# Editing a minibinder against the phage recombination protein Bet

Our target is the recombination protein Bet, from an Acinetobacter phage: MTTQPKDFNSSTPLLEEFGRKFNIAVSSNGTVDTNAVAEVLIQTCFKQPVTYAQMTALLIVAKQYQLNPFTREIYAFPTQNGGIVPIVGVDGWCNMINSHPEFAGMEFKYSTEMVPLPDKEKMFAHTWCECILYRKDRERQIIVREYMGETYKPASVKNGFKKEGAWQSHPNRMLRHKTLIQCARYAFGFTGIYDPDEAAQYIHDTQAVEGVSVEVNTQQATAPAAEQQTETEAAPVAEQQAEAEAPPAADAKPPMPADRFDRNYQKAMLVISTGKATAQTLIDTMESSYSLTAEQKNAIIKLEEQAA

We start from this 72-residue minibinder: HPDPDEILRLYRGMSPDGREAFVLKLLLDAIFADDDFDALAYYQRIDAADDDDVDDLAEEFIRDYLEFQQQQ

Let's look at the site, a largely helical surface of the target. From the binder's second helix, L28 rests on target V271 and L282, I31 lies against K267, and F32 sits among N264, K267, A268, L282 and M286. In the following loop, binder D35 forms salt bridges with target R260, R263 and K267. On the binder's third helix, L40 and Q44 meet target L270, Y43 meets V271 and T274, and D47 pairs with K276.

Every structure and outcome here is a model's prediction, so experiments might tell a different story. We compare each candidate with the current lead, which for now is the starting design.

## 1. Candidate F32Y/L40Y/D47S

Adding F32Y/L40Y/D47S to the binder should make binding far weaker. No reliable pose emerges, so we can only consider what was there before. F32 filled a mostly nonpolar pocket, L40 covered target L270, and D47 had its salt bridge to K276. The tyrosines add bulk and hydroxyls, while serine removes a charge. Any of these could be responsible.

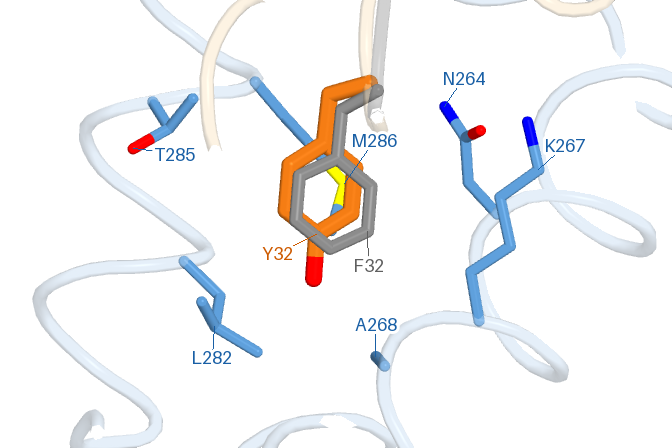
F32Y laid onto the earlier pose near target N264, K267, A268, L282 and M286, with the old side chain gray, the new one orange and target residues blue. Each close-up shows one of several predicted models, with close polar atoms joined by dashes; the description keeps to bonds found in a majority of the models.

## 2. Candidate L24H

For L24H against the current lead, the prediction comes back about even. Leucine, on the second helix, only grazed target K276. Histidine hydrogen-bonds to that residue's backbone and leans on A277, but the pose shifts and binder Q44 lets go of L270. The gain and loss may cancel, and we keep the starting design.

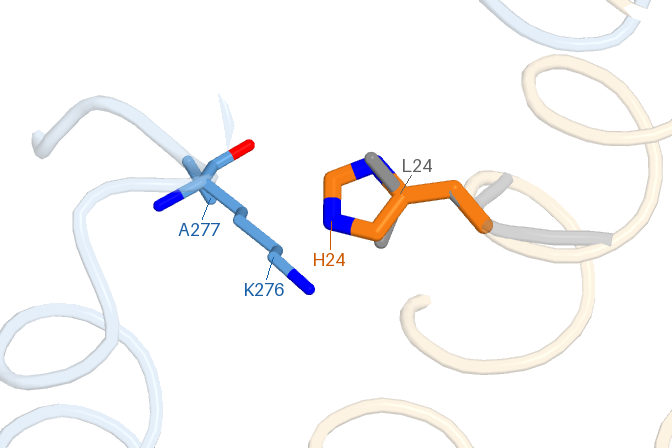
L24H beside target K276 and A277, with the old binder laid onto the new pose.

## 3. Candidate L28M

Versus the current lead, L28M is predicted to bind worse. Leucine spanned target V271 and L282. In a shifted pose, methionine keeps V271 but trades L282 for F161. Both side chains are hydrophobic, so shape probably matters: branched leucine seems to fit here better than a longer, more flexible chain.

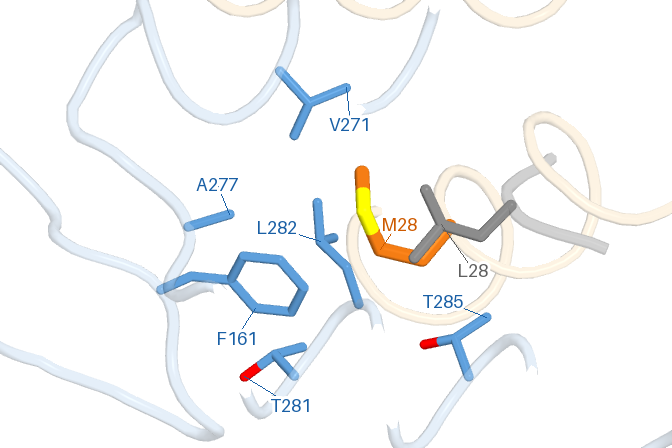
L28M with target F161, V271, A277 and L282.

## 4. Candidate Y43Q

Introducing Y43Q sharply decreases the binder's predicted affinity. Tyrosine lay across target V271 and T274 and hydrogen-bonded to the threonine. Glutamine hardly reaches either, and the binder adopts another pose. Glutamine can form hydrogen bonds too, but it lacks the broad ring face that this patch appears to need.

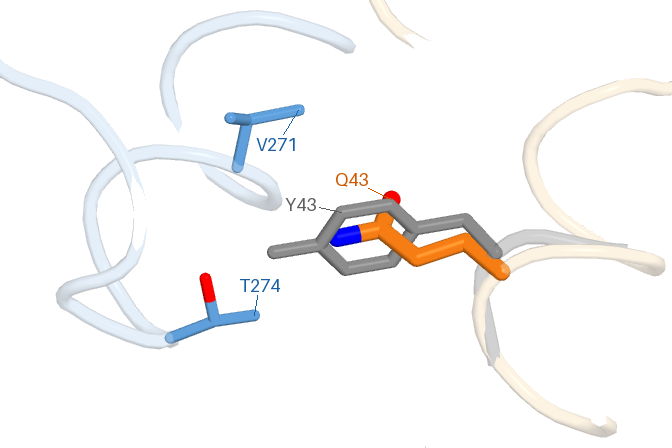
Y43Q near target V271 and T274, with the old binder laid onto the new pose.

## 5. Candidate F32M

Of the two, the current lead and the F32M variant, the better predicted binder is the lead. Methionine keeps the backbone hydrogen bond to target N264 and most of phenylalanine's neighbors, but exchanges L282 for T285 as the pose shifts. A rigid ring presumably fills this pocket more completely. Notice that L28M also lost touch with L282.

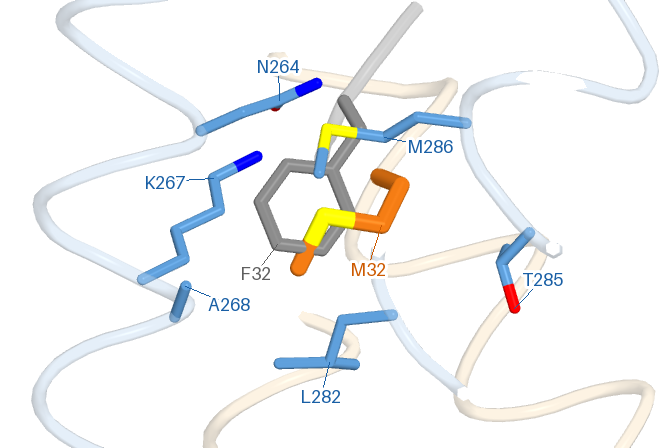
F32M among target N264, K267, A268, L282, T285 and M286.

## 6. Candidate Y43S

With Y43S, binding should be weaker. Serine gives up the ring's contacts with target V271 and T274 and only brushes K276. The pose shifts: binder L28 picks up A277, while Q44 and D47 lose their packing against L270 and K276. As with glutamine, a polar group seems a poor substitute for the ring, although the contacts don't tell us why serine costs less.

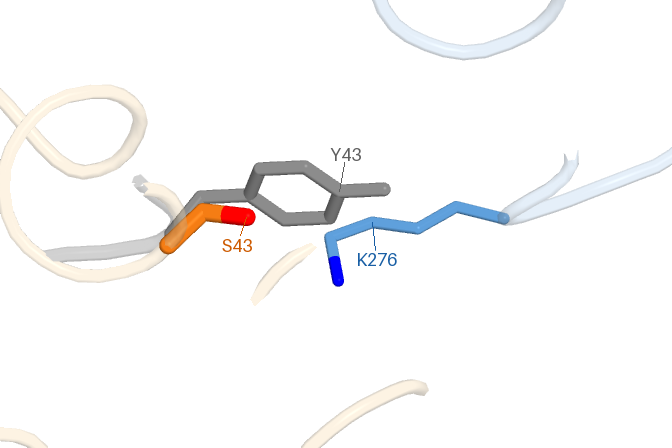
Y43S near target K276, with the old binder laid onto the new pose.

## 7. Candidate L24I/F32Y/L40Q

Set against the current lead, L24I/F32Y/L40Q comes out far worse in the prediction. We get no trustworthy pose. Isoleucine adds branching near the backbone at the interface's edge, tyrosine brings a hydroxyl to the F32 pocket, and glutamine puts a polar group where leucine met target L270. It is tempting to blame F32Y, which we saw in the first candidate, but both candidates also replace L40.

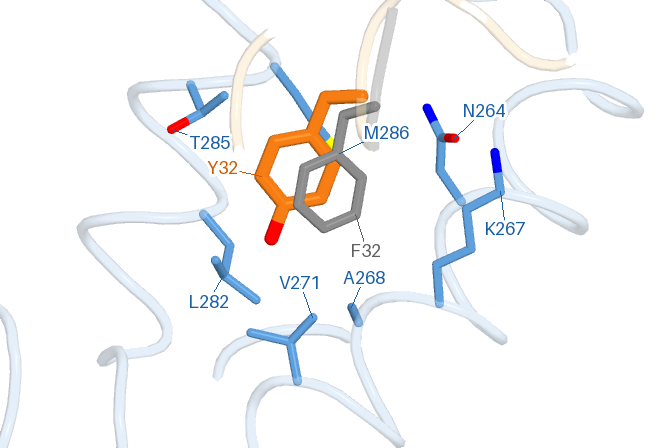
F32Y laid onto the earlier pose, among target N264, K267, A268, V271, L282 and M286.

## 8. Candidate L27Q

Versus the current lead, L27Q is expected to bind better. Yet neither side chain at this second-helix position makes lasting contact with the target. The pose shifts, and binder D34 now packs and forms a salt bridge with target R260. Meanwhile D35 loses its bridges to R263 and K267, and D47 stops packing against K276.

The effect looks indirect, perhaps a change in how the helices settle, and the contacts alone don't explain it. We carry L27Q forward as the current lead.

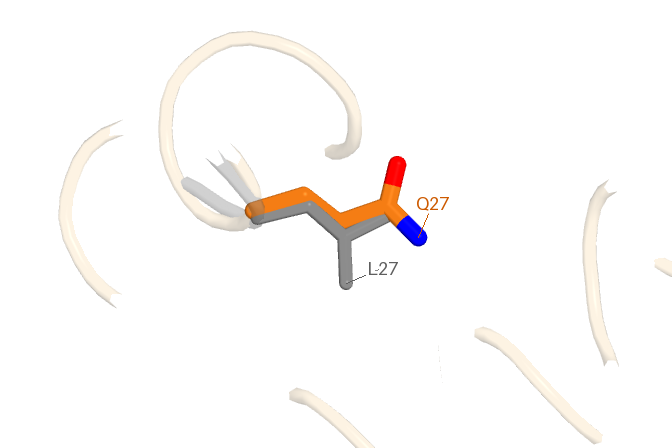
L27Q, with the old binder laid onto the new pose and no target residue close enough to draw.

## 9. Candidate I7A/L26M/Y43F

Introducing I7A/L26M/Y43F increases the predicted affinity. On the first helix, I7 had no steady partner, whereas alanine just brushes target M123. Position 26 has no lasting target contact before or after. In the shifted pose, F43 lacks tyrosine's hydrogen bond to T274 and its contact with L270, but stays on V271 and T274 and adds K276.

We can't credit any one edit, though the hydroxyl at 43 is evidently dispensable in this combination. All three edits join L27Q in the current lead.

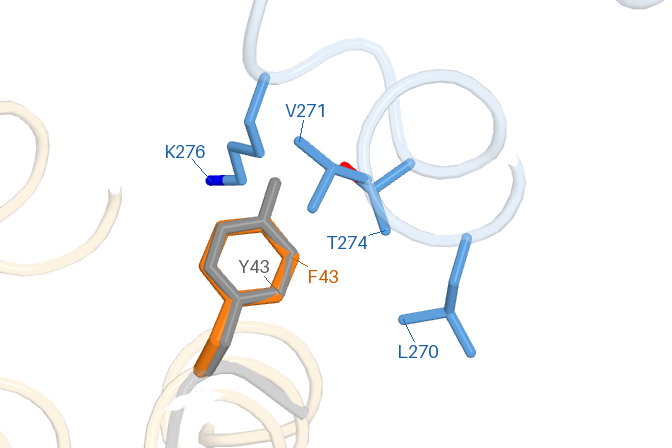
Y43F with target L270, V271, T274 and K276, the old binder laid onto the new pose.

## 10. Candidate D47L

Between the current lead and the D47L variant, the prediction favors the lead by a wide margin. Aspartate now rests only against target T274. Leucine reaches K276 as well, and in the shifted pose binder E20 gains a salt bridge to that lysine. So the contacts don't account for the drop. Possibly an acidic side chain suits this polar, positively charged edge better than a greasy one.

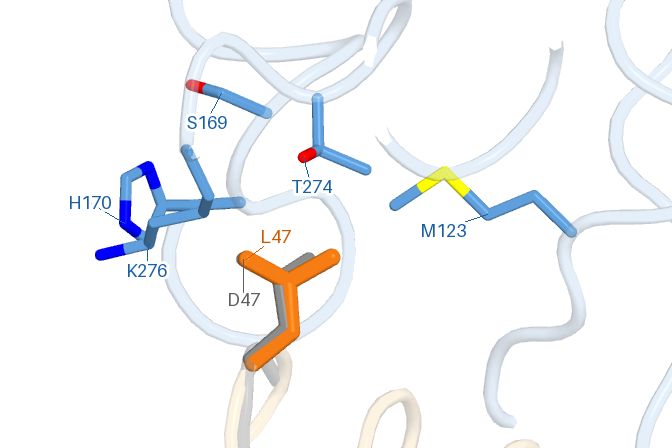
D47L with target M123, S169, H170, T274 and K276, the old binder laid onto the new pose.

## 11. Candidate H1S/F32S/D34E

Adding H1S/F32S/D34E should weaken binding greatly. The variant has no dependable pose. H1, at the binder's tip, only skimmed target K122. Serine at 32 removes the ring from its pocket, and glutamate at 34 keeps the charge that paired with R260 but lengthens its reach. Given F32M, the emptied pocket is our likeliest suspect, though this candidate doesn't isolate it.

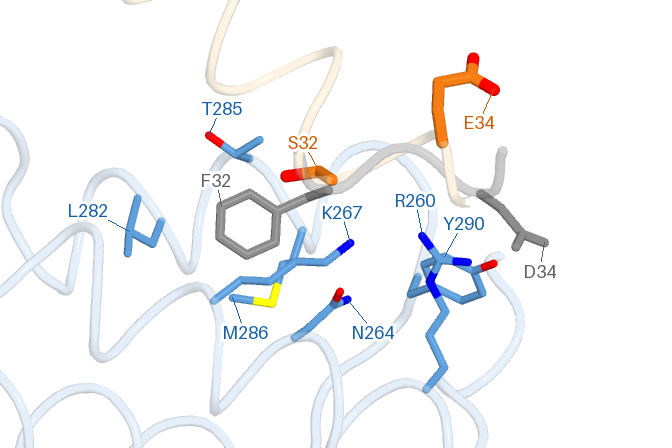
F32S and D34E laid onto the earlier pose, near target R260, N264, K267, L282, M286 and Y290.

## 12. Candidate A7L

When we compare A7L with the current lead, the computed verdict is weaker binding. Alanine's light touch on target M123 disappears, leucine finds no stable partner, and the binder sits differently. Like the original isoleucine, leucine is bulky and makes no lasting contact. A small residue may let the first helix approach the target more easily.

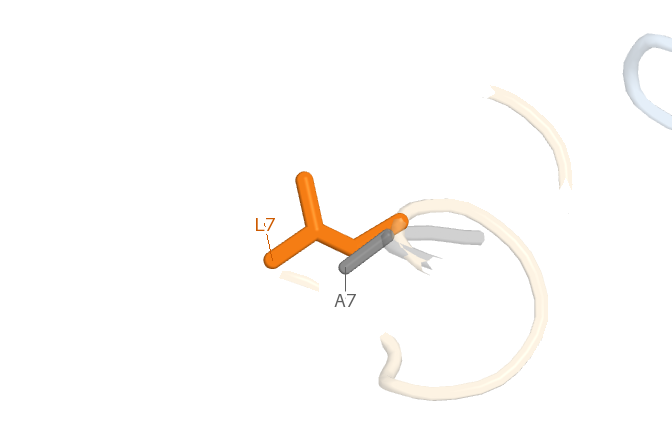
A7L, with the old binder laid onto the new pose and no target residue near enough to show.

## 13. Candidate I31Y

Versus the current lead, I31Y is predicted to bind far worse. Isoleucine lay against target K267 and hydrogen-bonded to it through the binder's backbone. With tyrosine, no credible pose is found. The backbone could in principle still make that bond, so the likelier trouble is a large ring crowding the space beside the target helix.

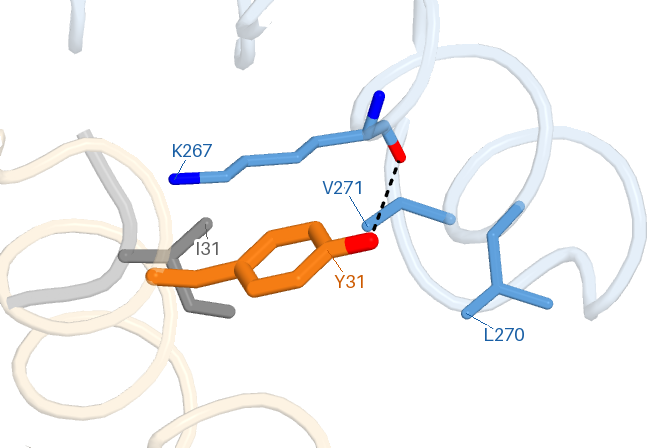
I31Y near target K267, L270 and V271.

## 14. Candidate L24A

Introducing L24A lowers the predicted affinity. In the current lead, leucine packs against target K276. Alanine instead meets N159 and F161, with the binder in a different pose. Histidine held its own here earlier, so the position may need enough length to reach the K276 loop, whether or not the side chain is hydrophobic.

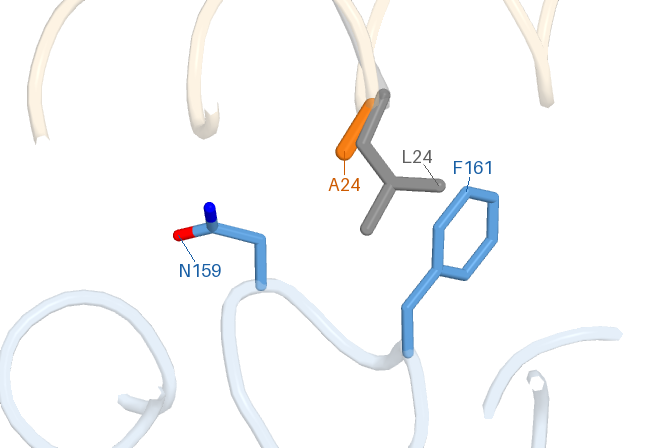
L24A beside target N159 and F161, with the old binder laid onto the new pose.

## What this target wants

The best design overall is candidate 9, carrying I7A/L26M/L27Q/Y43F. It is predicted to bind better than the start, with a confidently modelled interface.

Here is its sequence: HPDPDEALRLYRGMSPDGREAFVLKMQLDAIFADDDFDALAYFQRIDAADDDDVDDLAEEFIRDYLEFQQQQ

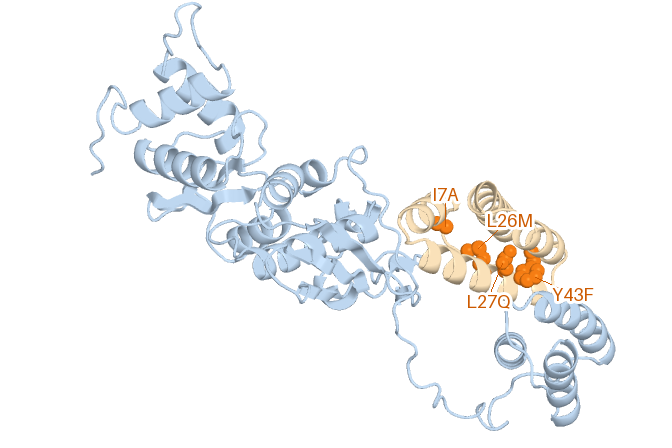
The whole final complex, with the target pale blue, the binder pale orange and side chains that differ from the start as orange spheres.

The predictions favor a hydrophobic center of closely fitted shapes. On the binder, that means leucine at 28 against target L282, compact isoleucine at 31 against K267, phenylalanine at 32 in the pocket lined by A268, L282 and M286, and an aromatic ring at 43 over V271 and T274. L40 covers target L270, though it is never edited alone.

Around that center, they favor a side chain at 24 long enough to reach target K276, aspartate over leucine at 47, and glutamine over leucine at 27, with binder D34 paired to target R260.

The final model also shows a second patch, where binder P2, E6, L10, M14, S15 and F22 meet the target between Y110 and H126, including a salt bridge from E6 to K120. None of these is tested by an edit, but nearby the predictions prefer alanine to leucine at 7.

They argue against methionine at 28 or 32, tyrosine at 31, glutamine or serine at 43, and shrinking 24 to alanine. And as D47L shows, added contacts alone don't make a better predicted binder.